Researcher: A tryptophan on a helix of Ribonuclease 3 marks the site this antibody Fv faces.
Target: MLKKFITQYWEKLAKSMLDPPQDPKTSLQEWTQKNKLPLPEYELVKQTGPAHNPEFTISVCIEDYGKVSACASSKKIAEQKAAELMLEKIGKDASV
Starting design: VH: EVQLQESGTELVKPGASVKISCKASGYDSNSDFFHWVKQRPEQGLEWIGYIFSFFGWTKYNEKFKVKATLTADQSSSTAYMQLNSLTSEDSAVYFCKRNNALNKDDNYWGQGTTLTVSS VL: DIELTQSPSSLSASLGGKVTITCKASQDVGNYLGWYQHKPGKGPRLLIHYASSLRPGIPSRFRGSGSGRDYSFSISNLEGGDIATYYCLQTESPNTFGGGTKLEIK

Structure prediction before any mutation:
């Protein structure tokens, strides 16, 4: 179940790119460093659900740029999703 | 001062390929997105795709996924669009557009490259 | 790709008047919608971004509104310099232009 979800997630990301995708947290960090921005800051916003089936809501914030949030069954997956959403926001903001 | 220099007017034969360039001058940037837009007479504007030059990531309008290939050379601040298997339907003015993710006021357009596909 | 249905395709109006152009998206675009002016022989000019935010230097007689799938753009106190073709552009996923609206002044 989790392996299939992770595989589908990366397949979706790969379909939108020419090169094989990097981990979105690494990509976001690399972009902030090259632009001399502070590193992305991840924060646990809330945790819900039973202990054996939790839901984590994680936000990522880049000072002076913005903030987005994502939910997942683990903190690590929620952080990766939040980073991907931030990279998508960067693209949308640069498209007008 | 930022300027976009597109490659000059192209006259090409059907079936050929062409590579159009768009060079940004005046600074280097790690947050530039280069967009390509097609304009045919009487048919309005069509968005082709963009490239995020820092990563080389591209997104395409589905209509152009096979027709166009976008690349960029970050060291020279130049974006490229290759158009393949040219037909008369590809005759158009092609604009490049530059945006910066960190400066929302950066919205610069080239003057367009006219492509004519003729036997 | 998200389709934008822009209406009308052409308009004829009088100096000093008001016109309204609509843009309907095939799905919710989350206010990631802008309005462009395009005049012959010039590059396109962005007037409004994020549905309603006026770009620096653009007169307030240009206005945008809407949300979700339904967006509107209006020009009040029409001037001769407003003769152009106007386009909506969505940037939610991926980018698409509307079909355009050609504005003429009689």
């Amino acid at each position: 179940m989790l392996k299939k979800f992770i595989t589908q997630y990366w397949e979706k990301l790969a379909k939108s790119m020419l090169d094989p995708p990097q981990d979105p947290k690494t990509s976001l960090q690399e972009w902030t460093q090259k632009n001399k921005l502070p590193l992305p800051e991840y924060e646990l916003v809330k945790q819900t659900g039973p202990a054996h089936n939790p839901e984590f809501t994680i936000s990522v914030c880049i000072e002076d740029y913005g903030k987005v949030s994502a939910c997942a069954s683990s903190k690590k997956i929620a952080e990766q999703k939040a980073a991907e959403l931030m990279l998508e926001k960067i693209g949308k903001d640069a498209s007008v | 001062e930022v300027q976009l220099q597109e490659s000059g007017t192209e006259l090409v034969k059907p079936g050929a390929s062409v590579k159009i360039s768009c060079k940004a001058s005046g600074y280097d940037s790690n947050s530039d997105f280069f967009h390509w837009v097609k304009q045919r007479p009487e048919q309005g504007l069509e968005w082709i795709g963009y490239i995020f030059s820092f990563f080389g990531w591209t997104k395409y309008n589905e209509k152009f996924k096979v027709k166009a290939t976008l690349t960029a050379d970050q060291s020279s601040s130049t974006a490229y669009m290759q158009l393949n298997s040219l037909t008369s339907e590809d005759s158009a003015v092609y604009f490049c557009k530059r945006n910066n993710a960190l400066n929302k006021d950066d919205n610069y357009w080239g003057q367009g490259t006219t492509l004519t596909v003729s036997s | 790709d998200i389709e934008l249905t822009q209406s009308p395709s052409s308009l004829s109006a009088s100096l000093g008047g008001k016109v309204t152009i609509t843009c309907k998206a095939s799905q919710d675009v989350g206010n990631y919608l802008g309005w462009y002016q395009h005049k012959p022989g010039k590059g396109p000019r962005l007037l409004i971004h994020y549905a309603s935010s006026l770009r620096p230097g653009i007169p307030s007689r240009f206005r945008g509104s809407g949300s979700g799938r339904d967006y509107s753009f209006s020009i009040s106190n029409l001037e001769g310099g407003d003769i152009a073709t106007y386009y909506c552009l969505q940037t939610e996923s991926p980018n698409t232009f509307g079909g355009g609206t050609k504005l003429e002044i009689k």

Modeller: That is target Trp31, numbering sequentially along each chain. All structures and binding effects here are computed, not measured. Each variant is compared with the working design, the best so far.

Researcher: VH Ala101 in CDR-H3 grazes target Trp31, Tyr65, Ile90 and Ala94. Should A101W go into affinity maturation?

Modeller: No, it is predicted to undermine binding badly. No reliable pose emerges; an indole probably cannot fit among those neighbours.

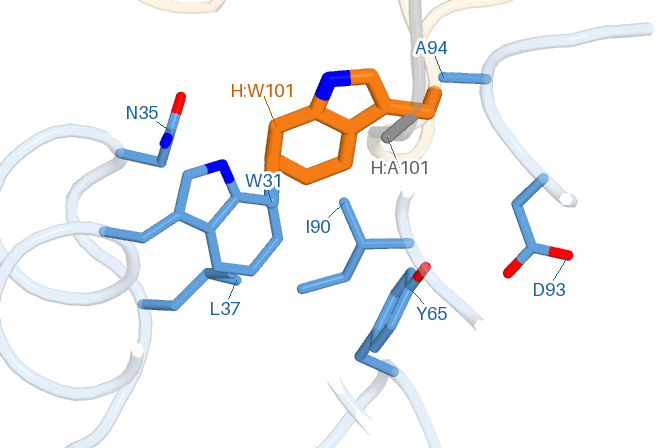
VH A101W near target Trp31, Tyr65, Ile90 and Ala94, with the old side chain gray, the new orange and target residues blue. Throughout, dashed lines are the polar contacts of just the one model drawn; the text counts only contacts that most of the models share.

Researcher: VH Trp57 rests on target Ser27 and Leu87, and VL Asn95 brushes target Ser95. How would binding shift with VH W57F plus VL N95P?

Modeller: It would likely weaken. The pose is uncertain, and either the smaller ring or proline's backbone constraint could be responsible.

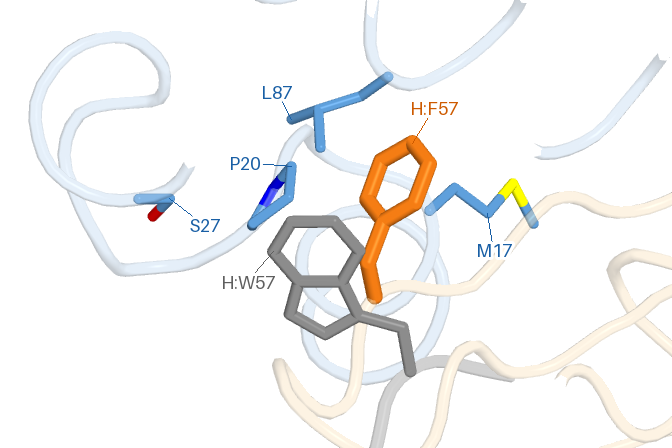
VH W57F near target Ser27 and Leu87.

Researcher: VH Asn107 hydrogen-bonds to the backbone of target Val96. Would N107K raise or lower binding?

Modeller: Neither, most likely. Lysine lies against Val96 instead, and backbone hydrogen bonds appearing elsewhere in CDR-H3 may compensate. The starting design stays.

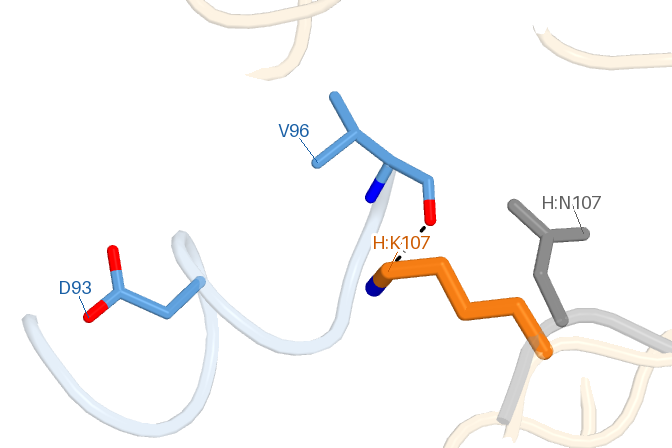
VH N107K near target Asp93 and Val96.

Researcher: VL Val29 has no steady target contact, while VL Asn95 skims target Ser95. Should V29I with N95P bind worse than the working design?

Modeller: Yes, far worse by prediction, with no dependable pose. Both variants carrying this proline fare poorly, which makes it suspect, but neither isolates it.

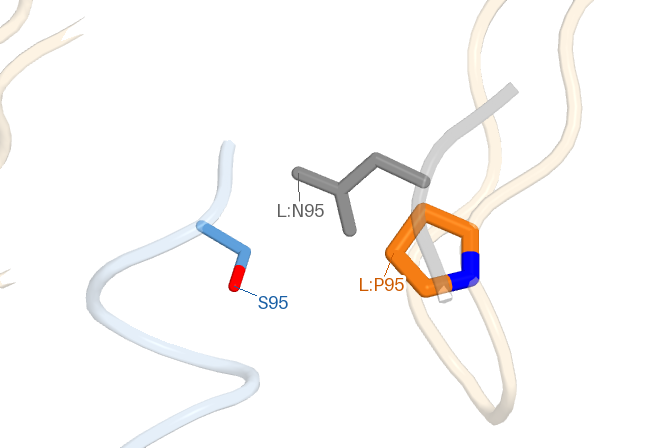
VL N95P near target Ser95.

Researcher: VH Phe54 lies against target Glu30, Trp31 and Lys34, and VH Asn99 against target Ala94. Would switching to F54Y plus N99E improve our hit?

Modeller: No, a large predicted setback, leaving the pose unresolved. The added hydroxyl or a partly buried charge might be costly; the two cannot be separated.

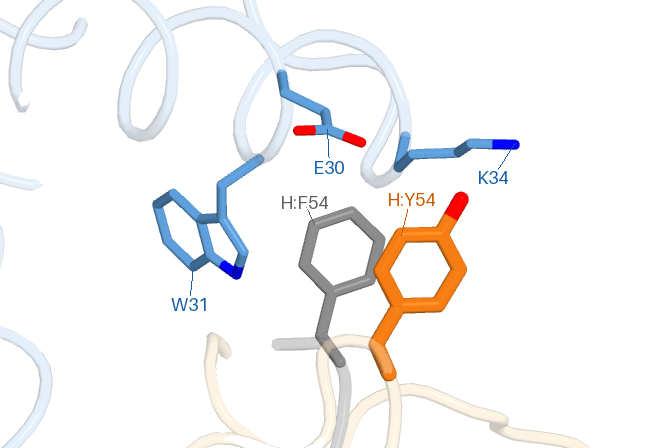
VH F54Y laid onto the earlier pose, near target Glu30, Trp31 and Lys34.

Researcher: VL Tyr32 leans on target Lys92. Does Y32R belong in the maturation round?

Modeller: Yes, it seems to boost binding, and it enters the working design. Arginine keeps the Lys92 contact and forms a salt bridge with target Asp93, which plausibly outweighs repulsion from nearby target Lys89.

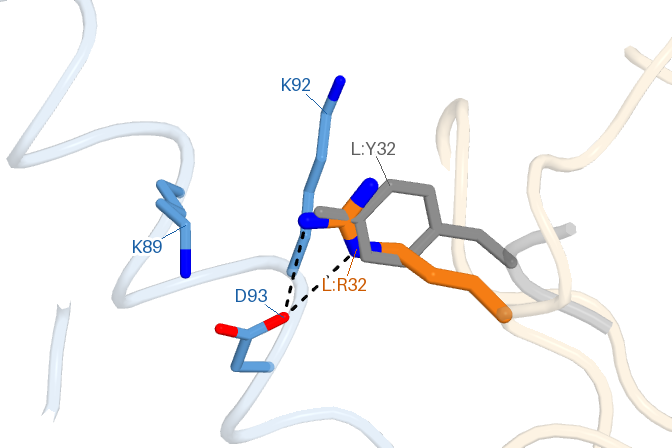
VL Y32R near target Lys89, Lys92 and Asp93.

Researcher: VL Asn95 has only that glancing contact with target Ser95. How would binding respond to N95Q?

Modeller: It would probably strengthen, so we keep it. Glutamine hardly touches Ser95 either, suggesting an indirect effect. VH His35 gains a hydrogen bond to Ser95 and VH Lys59 a salt bridge to target Glu88, though several backbone hydrogen bonds disappear.

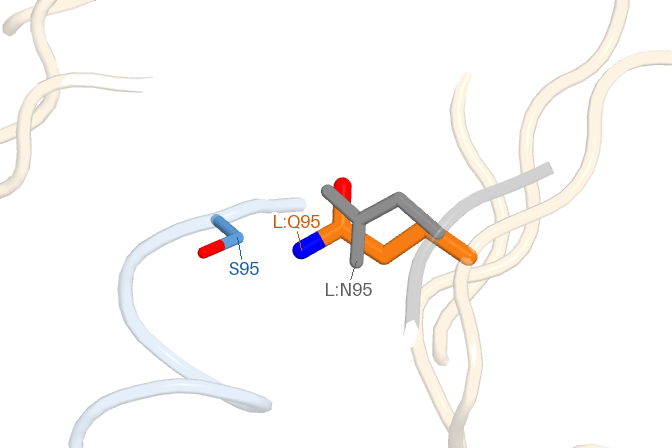
VL N95Q near target Ser95.

Researcher: VH Tyr50 sits against target Gly91, and VL Leu33 just reaches target Val96. Would VH Y50H with VL L33M raise or lower binding?

Modeller: Likely neither, so both are left out. Histidine only brushes target Ser95, and methionine makes no lasting contact. Backbone hydrogen bonds return elsewhere as the Glu88 salt bridge goes, perhaps an even trade.

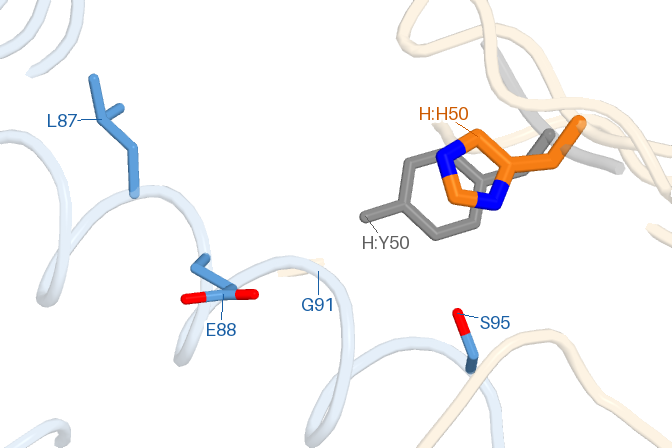
VH Y50H near target Leu87, Glu88, Gly91 and Ser95.

Researcher: VH Ser31 touches target Trp31 and hydrogen-bonds to it and target Asn35. VL Thr91 contacts target Ser95 and Val96 and bonds to the target's Lys92 backbone. Should VH S31N with VL T91V bind worse?

Modeller: No, it should bind better, and both substitutions carry forward. Asparagine retains both hydrogen bonds; valine gives up threonine's but keeps its packing. A nonpolar side chain may suit Val96, though neither substitution can take sole credit.

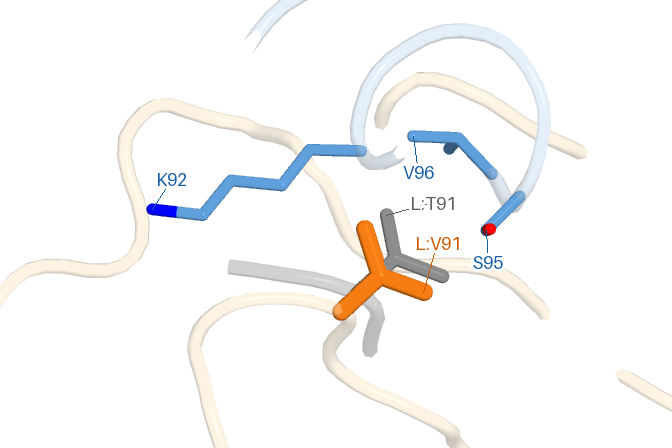
VL T91V near target Lys92, Ser95 and Val96.

Researcher: VH Asp105 makes no regular contact with the target. Would adopting D105Y improve our hit?

Modeller: No, the prediction is a lateral change, and we keep aspartate. Tyrosine also stays clear of the target, which presumably explains the tolerance.

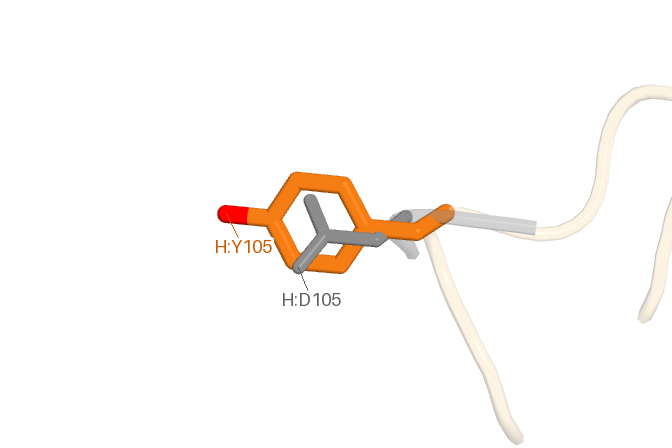
VH D105Y, with no target residue close enough to draw.

Researcher: VL Arg55 also lacks a steady target contact. Should R55Q go into maturation?

Modeller: No, it seems to undermine binding. Glutamine makes no contact either. VL Arg32 slips off target Val96 while other contacts form, so the contacts offer no clear explanation.

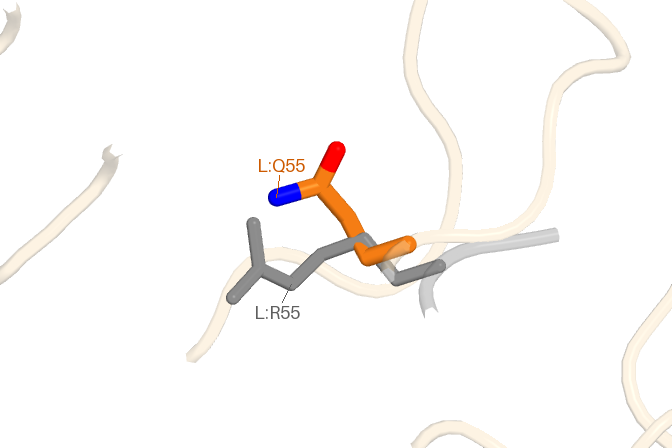
VL R55Q, with no target residue close enough to draw.

Researcher: VH Phe33 covers target Gly91 and Ala94. VL Arg32 pairs with target Asp93 and touches target Lys92 and Val96. How would binding shift with VH F33V plus VL R32Y?

Modeller: It would likely weaken sharply. Valine reaches only Ala94, and tyrosine replaces the salt bridge with a hydrogen bond. Glycine leaves room on a helix for a flat ring, so uncovering Gly91 may matter, although both changes could contribute.

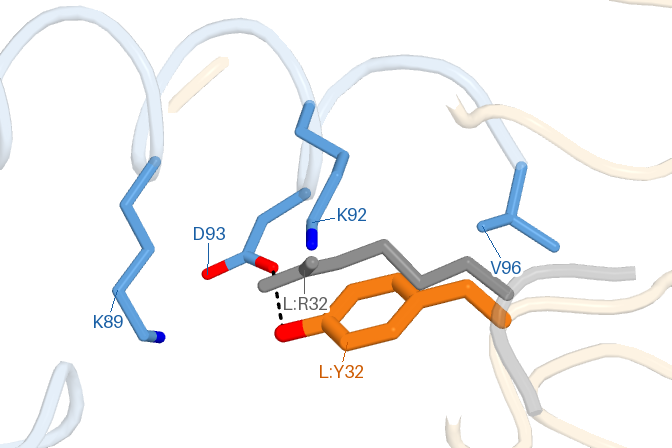
VL R32Y near target Lys89, Lys92, Asp93 and Val96.

Researcher: VH Phe55 lies on target Ser27 and Trp31. VL Tyr50 touches target Asp93 and Val96 and bonds to the Asp93 backbone. Would VH F55Y with VL Y50I raise or lower binding?

Modeller: Lower it greatly, most likely. The pose shifts: VH Tyr55 adds contacts with target Glu30 and Lys34, but VL Ile50 merely grazes Val96, and VH Phe54 and Trp57 each lose a contact. Losing the VL anchor or displacing the VH rings could explain it.

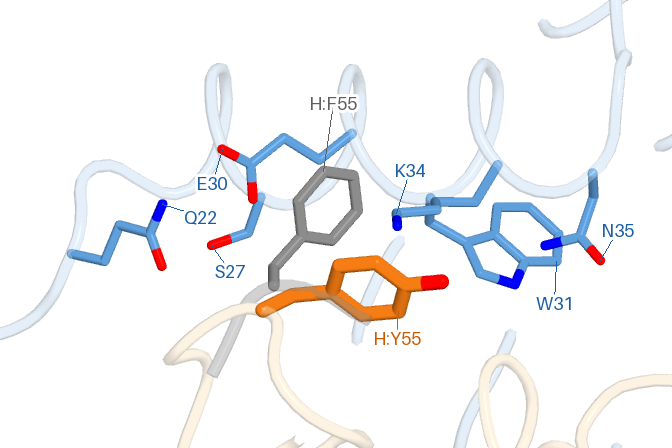
VH F55Y near target Ser27, Glu30, Trp31 and Lys34, with the old binder laid onto the new pose.

Researcher: VH Ser53 has no consistent target contact, and VL Arg32 still pairs with target Asp93 beside target Lys92 and Val96. Should VH S53T with VL R32Y bind worse?

Modeller: No, it should bind better, and this becomes the working design. Tyrosine touches all three residues, hydrogen-bonds to Asp93 and removes the like charge near target Lys89. Threonine makes no contact but might steady CDR-H2. Arginine was favored earlier, so either the surroundings have changed the preference or threonine supplies the gain. The result also points to F33V as the likelier culprit in the earlier R32Y pairing.

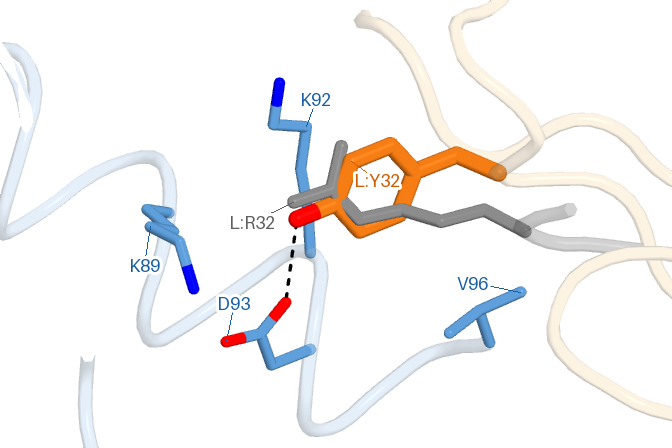
VL R32Y near target Lys89, Lys92, Asp93 and Val96.

Researcher: VH Trp57 still spans target Ser27 and Leu87. Would swapping in W57L improve our hit?

Modeller: No, a predicted setback. Leucine holds neither contact, suggesting that bridging those two helices takes a broad ring.

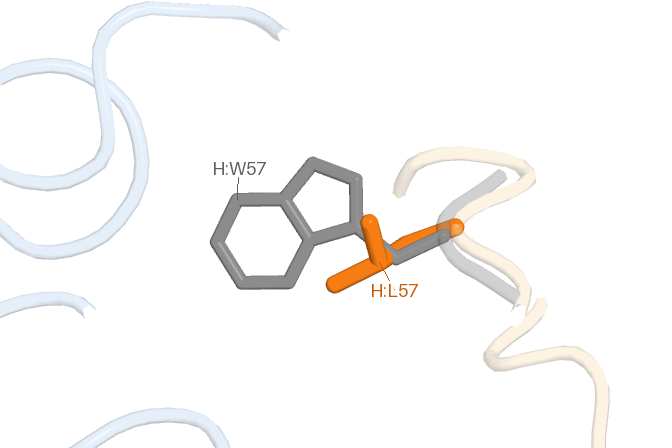
VH W57L, with the old binder laid onto the new pose and no target residue close enough to draw.

Researcher: VH Asn31 hydrogen-bonds to target Trp31 and Asn35. Should N31T go into maturation?

Modeller: No, it seems to undermine binding severely. Threonine touches both but bonds to neither. Serine and asparagine each make those bonds, so threonine's branching may misplace its hydroxyl.

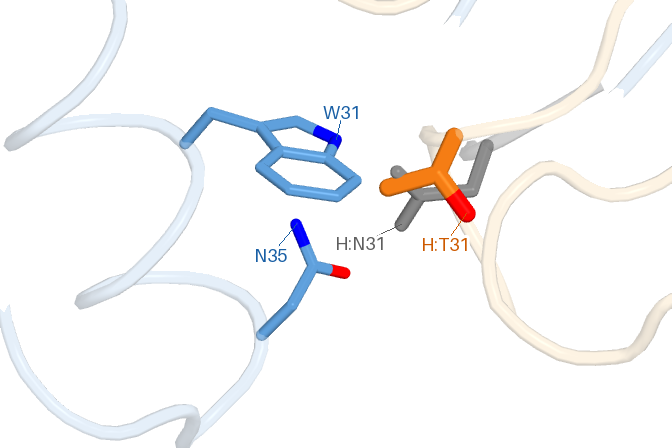
VH N31T near target Trp31 and Asn35.

Researcher: VH Phe33 remains over target Gly91 and Ala94. How would binding change with F33Y?

Modeller: It would probably not shift, so phenylalanine stays. Tyrosine covers the same residues, suggesting that the ring does the work and the hydroxyl adds little.

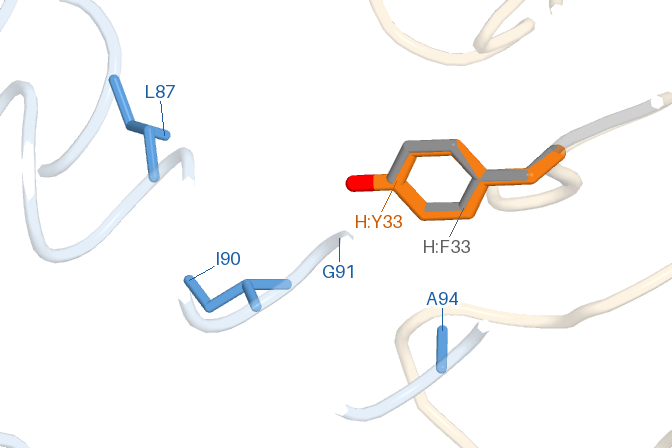
VH F33Y near target Gly91 and Ala94, with the old binder laid onto the new pose.

Researcher: Which design comes out best?

Modeller: The one carrying VH S31N and S53T with VL T91V and N95Q, and tyrosine restored at VL 32. Its modelled interface is confident, and it is predicted to bind far better than the start.
Final design: VH: EVQLQESGTELVKPGASVKISCKASGYDSNNDFFHWVKQRPEQGLEWIGYIFTFFGWTKYNEKFKVKATLTADQSSSTAYMQLNSLTSEDSAVYFCKRNNALNKDDNYWGQGTTLTVSS VL: DIELTQSPSSLSASLGGKVTITCKASQDVGNYLGWYQHKPGKGPRLLIHYASSLRPGIPSRFRGSGSGRDYSFSISNLEGGDIATYYCLQVESPQTFGGGTKLEIK

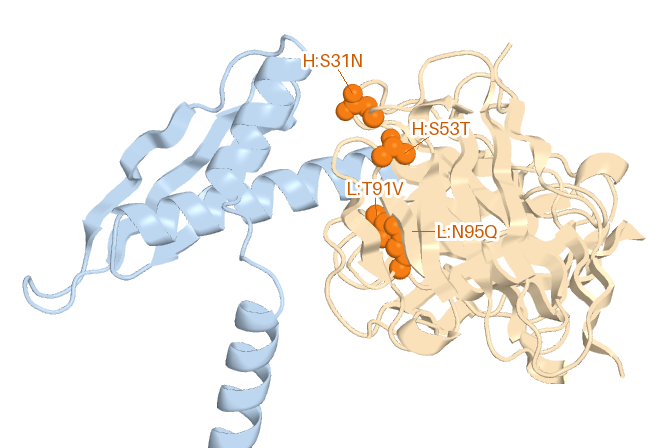
The final complex, with the target pale blue, the binder pale orange and side chains differing from the start as orange spheres.

Researcher: What does this target want from a binder?

Modeller: Around target Trp31, the predictions favor nonpolar packing from VH Phe54, Phe55, Ala101 and Leu102, with VH Asn31 hydrogen-bonding to Trp31 and target Asn35. They favor tryptophan at VH 57 across target Ser27 and Leu87, and phenylalanine or tyrosine at VH 33 over target Gly91 and Ala94.

At the target's C-terminal end, they favor complementary polar groups: VL Glu92 for target Lys92, VH Lys104 and a hydrogen-bond donor at VL 32 for target Asp93, and VH His35 for target Ser95. VL Val91 packs against target Val96, and glutamine is preferred at VL 95.

They argue against tryptophan at VH 101, threonine at VH 31, leucine at VH 57 and glutamine at VL 55. Proline at VL 95, valine at VH 33, and the substitutions tried at VH 54, 55 and 99 and VL 29 and 50 also look risky, but that evidence comes only from pairs.